# Side-chain preferences of a minibinder against a *Phenylobacterium* secretion domain

A tryptophan on one of the target's loops is the most distinctive residue of this site, with several binder side chains gathered around its indole ring. The target is a type I secretion C-terminal target domain-containing protein from *Phenylobacterium* sp., possibly a single domain of it, and the binder is a 71-residue minibinder. All structures here are computed, and every outcome rests on a prediction of the interface, with no affinity measured.

Target sequence: MLTSNRYADTLTGGVGADTLNAGQGPDKLTGGAGADAFVFKAMPWNAGHIRDFAVGVDTLDLRPLFAAIGYRGRDPIAEGYLKLQSDGHGGTVVLIDRDGFGAADLWATTITTLDGVTPSSLRPSDWLFN

Starting binder sequence: DVIERRLPYLYAGPDGRGYDIIYFRVRKSSSEPYWTVTPSDGGPEQIAKDAAELKALQKEYVEARRAARAQ

In the starting model, the binder's I3, R5, L7 and W35 surround that tryptophan, W107. The binder's first two strands also cover target I77, K83 to S86, P119 and W127, while its helix faces the target loop running from D97 to L106. Each trial mutates the best design so far, called the parent sequence, and is compared with it.

## The helix edge and the first strand

Trial 1 introduces A51F in the binder's helix and comes out behind in the prediction. The parent's alanine only grazes target A103, at the edge of the loop. The variant cannot be placed on the target with confidence, so its contacts are unknown, but a plausible reading is that a phenyl ring needs more room than the gap between helix and loop provides.

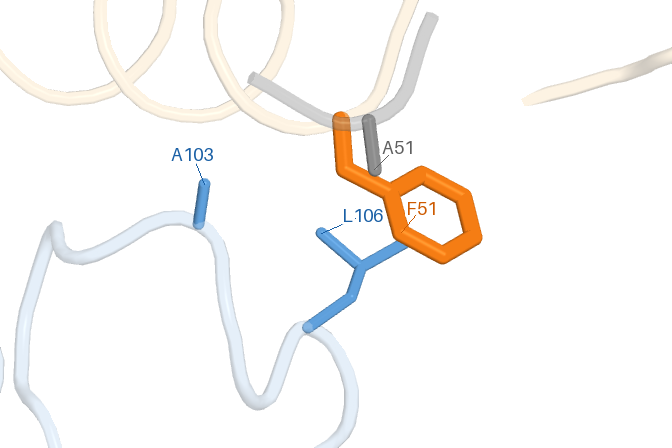
Binder mutation A51F near target A103 and L106, with the old side chain in gray, the new one in orange and the target's residues in blue. Only one of the repeated predictions is pictured each time, with dashes for its possible hydrogen bonds; the description keeps to bonds found in a majority of the models.

In trial 2, R5L in the first strand is predicted to destabilize the complex. Binder R5 lies against target W107, and the leucine variant has no reliable pose. Arginine can rest both its aliphatic stem and its flat, charged tip on an indole ring, and the shorter leucine may be unable to reproduce that arrangement despite being hydrophobic.

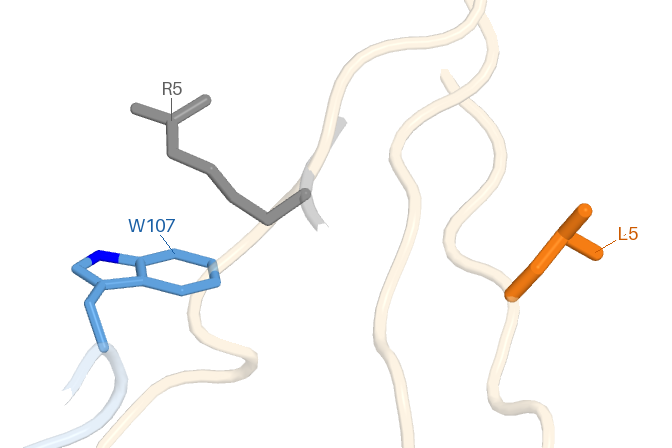
R5L beside target W107, with the variant superimposed on the earlier design's pose.

The predicted effect of P8A, in trial 3, is negative. The binder's proline sits against L84 and Q85 of a target strand, and with alanine the binding mode becomes uncertain. Proline supplies a compact nonpolar surface and also restricts the backbone, so the loss could reflect either packing or local shape.

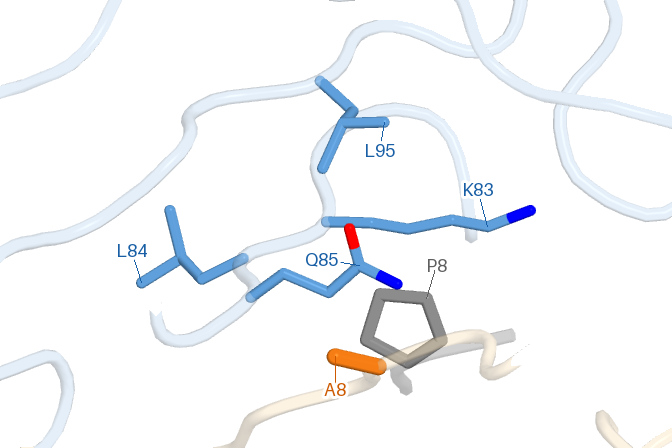
P8A with target K83, L84, Q85 and L95.

Trial 4 makes the neighboring mutation L7V, which comes out ahead in the prediction. Valine touches target W107, as leucine did. Elsewhere, binder P8 gains a contact with target K83, and binder Y19 loses one with target P124. These shifts do not clearly explain the gain, although a β-branched residue generally suits a strand and may hold this one in a better position. L7V enters the parent sequence.

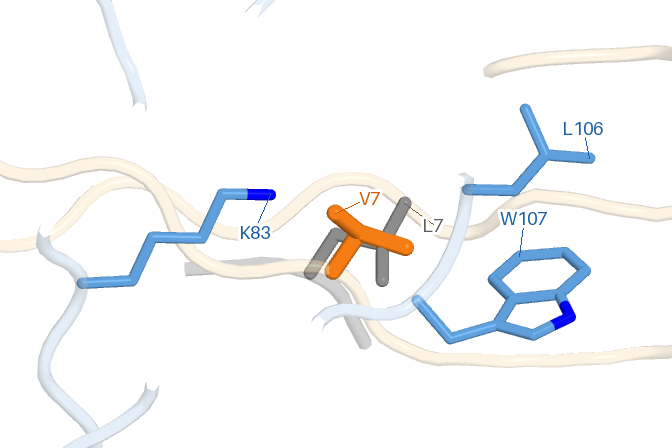
L7V with target K83, L106 and W107.

## The helix face and the second strand

With K59R in trial 5, the prediction is essentially unchanged. Lysine and arginine at this position of the binder's helix both lie against target F101. Each offers a long aliphatic stem ending in a positive charge, which may be why the phenyl ring accommodates them about equally. The parent sequence keeps its lysine.

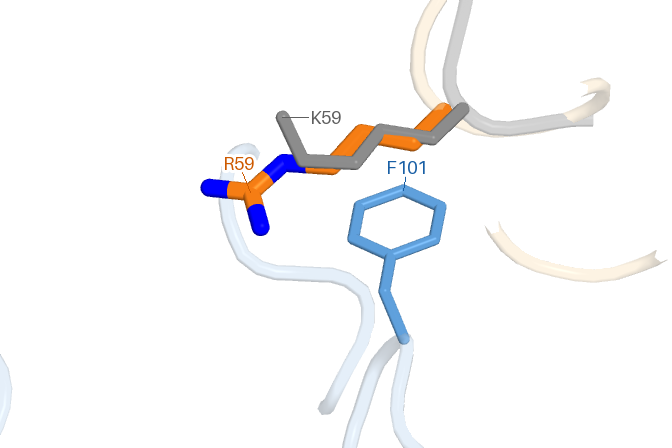
K59R next to target F101.

Trial 6 tests I21V in the second strand, and the mutation is predicted to destabilize the complex. The binder's isoleucine fits against target L84, Q85 and P119, whereas valine makes only glancing contact with L84 and P119. Both residues are β-branched, so the likely cause is reach: removing a single carbon leaves this largely nonpolar patch poorly covered.

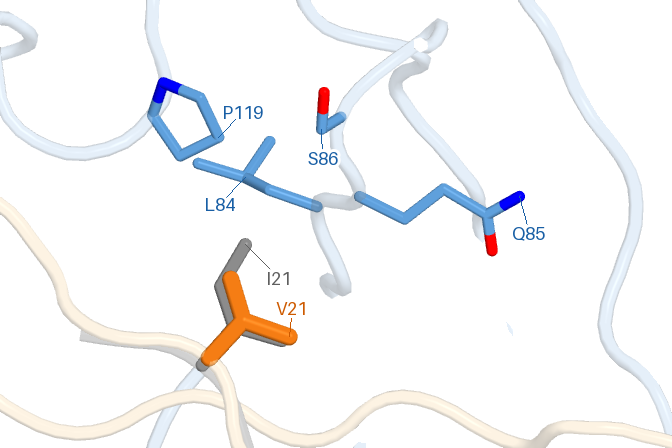
I21V among target L84, Q85, S86 and P119.

Trial 7 combines K59Y and R66Y in the helix and falls far behind in the prediction. In the parent sequence, binder K59 contacts target F101 and binder R66 contacts target A78, while the variant yields no dependable model of the complex. Two flexible, charged side chains have become rigid aromatic ones, which could disturb both fit and electrostatics, but the loss cannot be assigned to either mutation.

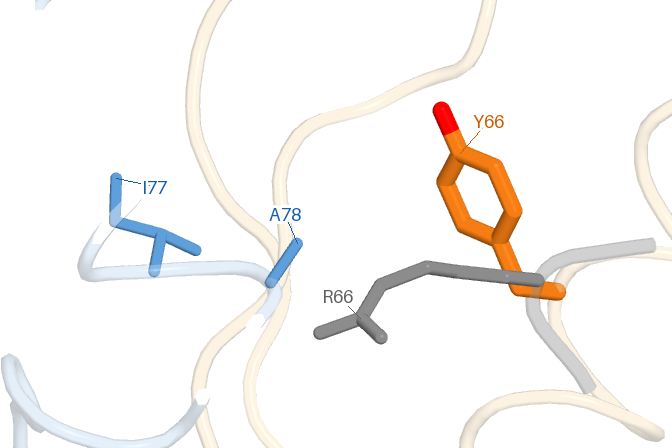
R66Y near target I77 and A78, with the variant overlaid on the earlier design's pose.

Y19V, in trial 8, has a strongly negative predicted effect. From the second strand, binder Y19 nestles among target I77, L84, L122, R123 and W127, and it forms a hydrogen bond to W127. The valine variant has no well-defined placement. Valine can neither span this pocket nor make a side-chain hydrogen bond, and either shortcoming could contribute.

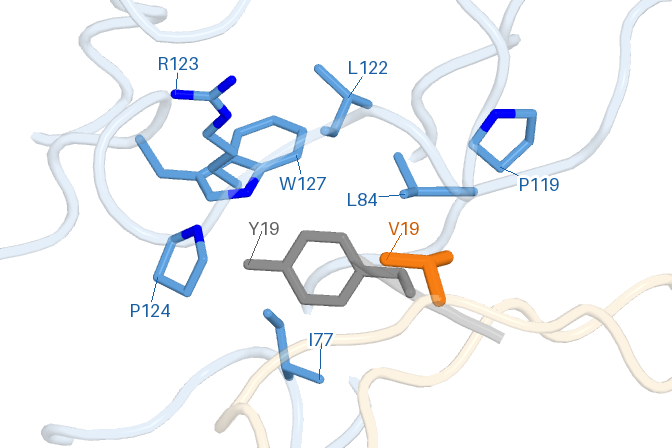
Y19V among target I77, L84, L122, R123 and W127, with the variant placed on the earlier design's pose.

## The target loop from D97 to W107

In trial 9, R5Y is predicted to destabilize the complex severely. The parent's arginine rests on target W107, and with tyrosine the binder's position is unresolved. An aromatic ring might seem a natural partner for tryptophan, yet it serves no better than leucine did. Both replacements remove the positive charge and the long, flexible chain, suggesting that one or both matter here, perhaps through a cation–π interaction.

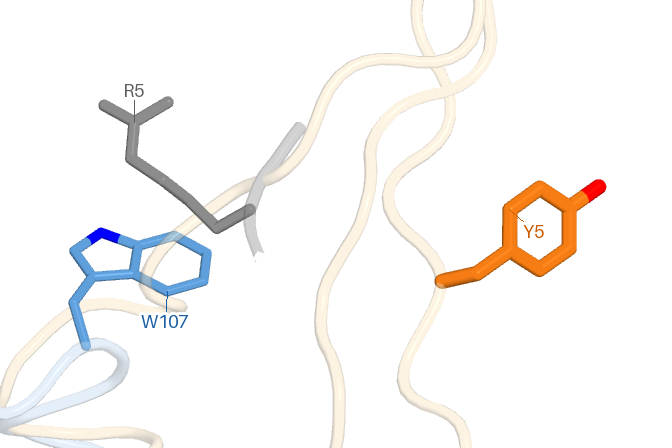
R5Y beside target W107, with the variant superimposed on the earlier design's pose.

Trial 10 pairs V26F in the second strand with K55W in the helix, and the predicted effect is large and negative. Binder V26 touches target W107 in the parent sequence. Binder K55 forms a salt bridge with target D97, donates hydrogen bonds to the backbone of G100, G102 and D105, and lies along F101 and L106, although it also comes close to the like charge of target K83. No trustworthy pose emerges for the variant. Tryptophan could hardly reproduce the lysine's polar network, and phenylalanine may crowd W107, but the two effects cannot be separated.

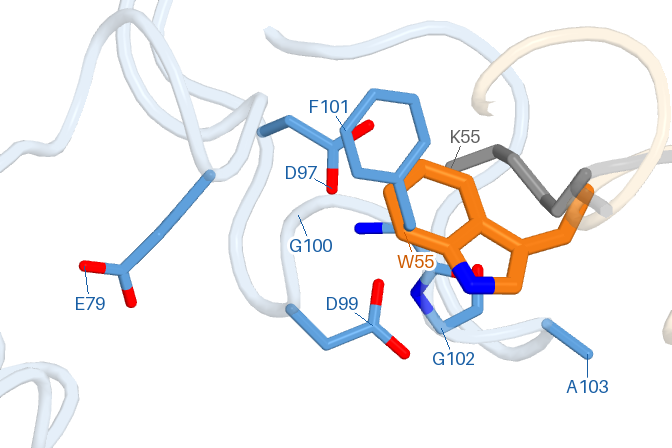
K55W at the target loop containing D97, G100, F101 and G102, with the variant overlaid on the earlier design's pose.

Y23S and K59Q, made together in trial 11, come out far behind in the prediction. Binder Y23, on the second strand, covers target Q85 and hydrogen-bonds to the backbone of S86, while binder K59 meets target F101. The variant's contacts are too uncertain to read. Serine keeps a hydroxyl but is probably too short to deliver it to the same place, and glutamine removes the charge beside F101. Either could account for the result.

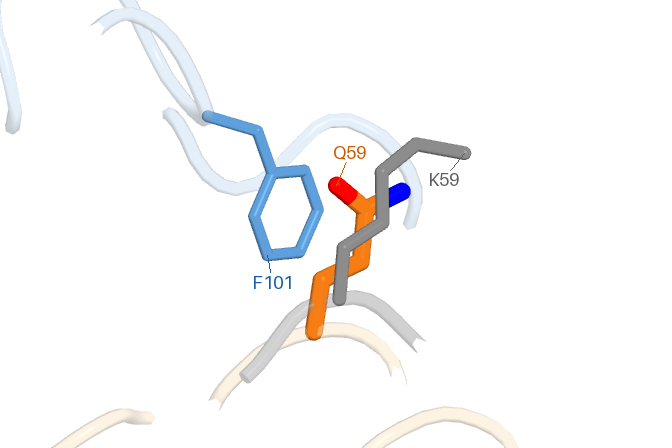
K59Q next to target F101, with the variant placed on the earlier design's pose.

Trial 12 makes K55Q alone, which is predicted to be strongly destabilizing. The parent's lysine engages target D97 and the surrounding loop backbone, and the glutamine variant finds no convincing pose. Glutamine can donate hydrogen bonds, but it is shorter and neutral. The loop therefore appears to need a positive group held among its acidic side chain and backbone carbonyls, a benefit that seems to outweigh any repulsion from target K83.

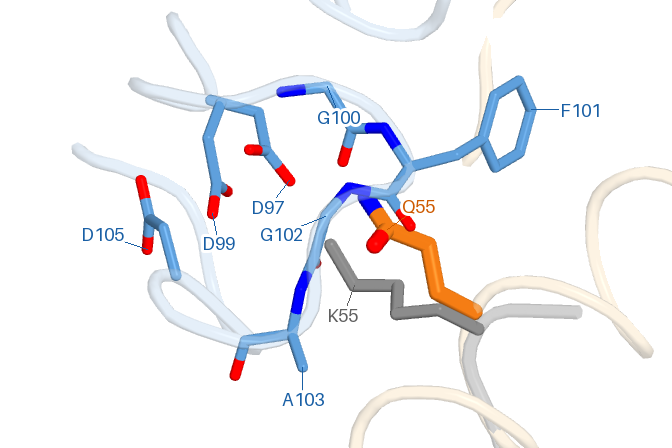
K55Q with target D97, G100, F101, G102 and D105, with the variant superimposed on the earlier design's pose.

## The W127 pocket and the flanking contacts

For Y19F, in trial 13, the predicted effect is sharply negative. The mutation retains the ring that sits among target I77, L84 and L122 in the parent sequence and removes only the hydroxyl, yet the complex can no longer be modelled with confidence. Valine and phenylalanine both lack this group, so the simplest inference is that the hydrogen bond to target W127 helps locate the binder and that nonpolar bulk alone is insufficient.

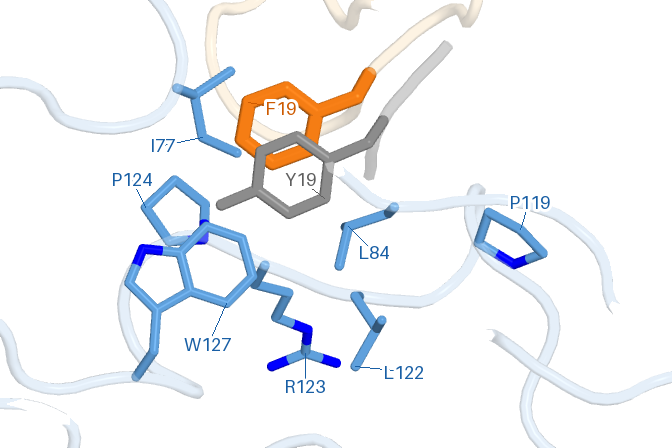
Y19F in the pocket formed by target I77, L84, P119, L122 and W127.

Trial 14 introduces Y23R and K55H, and the pair lands far behind the parent sequence in the prediction. The mutations replace the tyrosine that contacts target Q85 and S86 and the lysine that pairs with target D97, leaving the binding mode undetermined. Histidine is short and mostly neutral, so a loss fits the behavior of K55Q. The arginine at position 23 may also contribute, but its effect is not isolated.

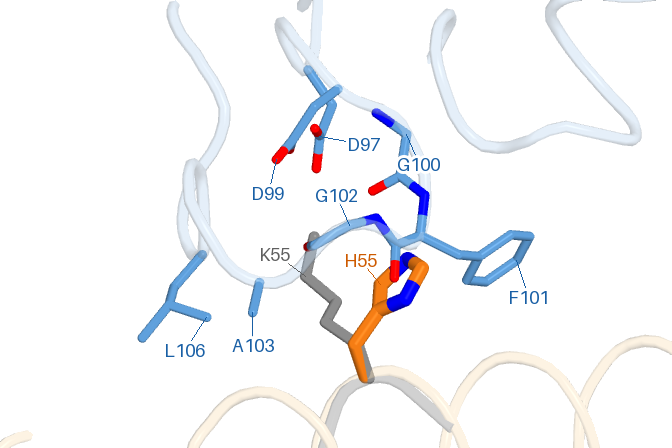
K55H at the target loop containing D97, G100, F101 and G102, with the variant overlaid on the earlier design's pose.

In trial 15, R6K and G18H are predicted to destabilize the complex greatly. Binder R6, in the first strand, only brushes target Q85, and binder G18, in the loop before Y19, lightly touches target S120 and L122. The variant has no credible pose, and such slight contacts do not explain so large a loss. Glycine may allow a backbone conformation or close approach that histidine prevents, although R6K cannot be excluded.

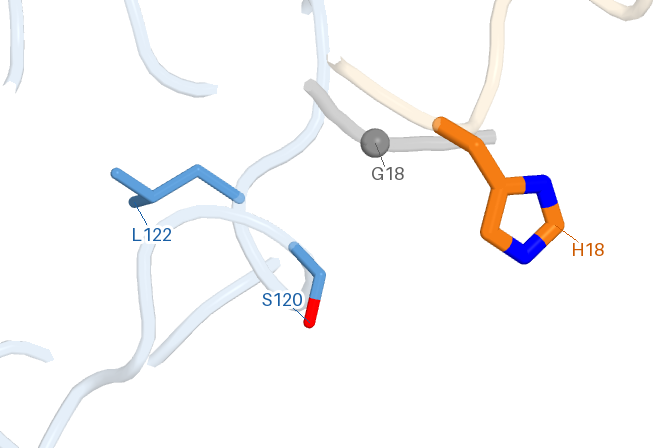
G18H near target S120 and L122, with the variant placed on the earlier design's pose.

Trial 16 combines L10A in the first strand with K59R in the helix and comes out far ahead in the prediction. Binder L10 contacts target I77, K83 and L84, and alanine keeps I77 and L84 while giving up K83. Arginine at position 59 stays against target F101. Elsewhere, binder Y19 gains a backbone-to-backbone hydrogen bond with target P119 and loses contact with R123, and binder P8 no longer touches target K83.

Because K59R alone made little difference to the same parent sequence, the gain probably comes from L10A, by itself or in cooperation with the arginine. The smaller side chain may let the binder settle closer and bring the two backbones within hydrogen-bonding distance. Both mutations are carried forward.

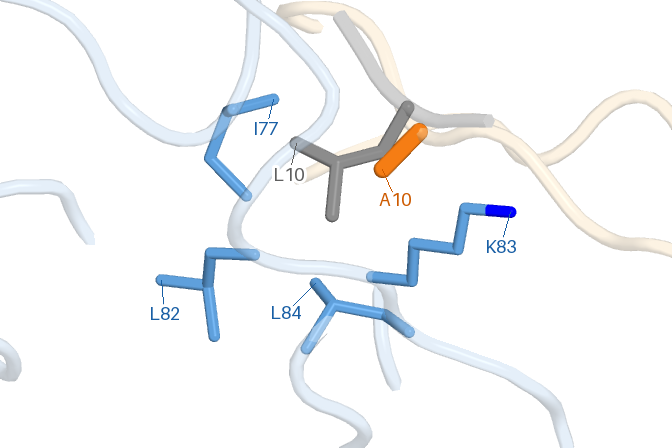
L10A with target I77, L82, K83 and L84.

## The interface as a whole

The best design carries L7V, L10A and K59R. It comes out far ahead of the starting design in the prediction, and its interface is modelled with confidence.

Final binder sequence: DVIERRVPYAYAGPDGRGYDIIYFRVRKSSSEPYWTVTPSDGGPEQIAKDAAELKALQREYVEARRAARAQ

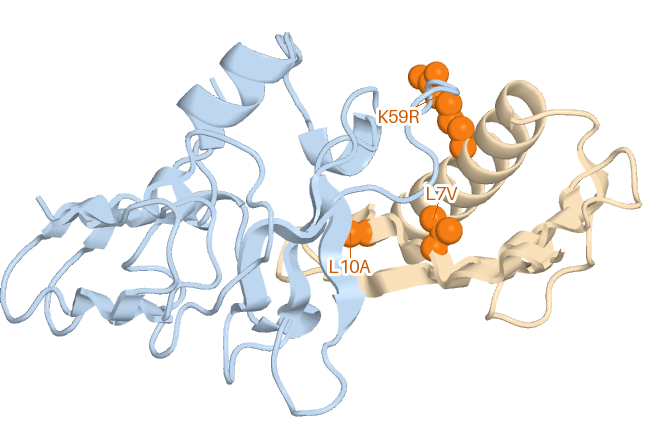
The whole final complex, with the target in pale blue, the binder in pale orange and the side chains that differ from the start as orange spheres.

The predictions favor a binder with two precisely placed polar groups. Lysine at binder position 55 supplies a positive charge to target D97 and the adjoining loop backbone, and tyrosine at position 19 fills the pocket beside target I77, L84 and L122 while hydrogen-bonding to W127. In the final model, the backbones of binder G18 and Y19 also bond to those of target L122 and P119, respectively.

Around these anchors, the preferred size depends on position. Target W107 is best served by arginine at binder position 5 and valine at 7, alongside I3, V26 and W35. The patch around target L84 favors proline at 8, the full reach of isoleucine at 21 and, apparently, the small alanine at 10. Target F101 accepts lysine or arginine at 59. Binder R6, G18, Y23, V26 and R66 are prudent to retain, although each was changed only together with another residue.

The changes to avoid, according to the predictions, are removing the charge at binder position 5 or 55, dropping the hydroxyl at 19, trimming the side chain at 8 or 21, and putting a bulky ring at 51.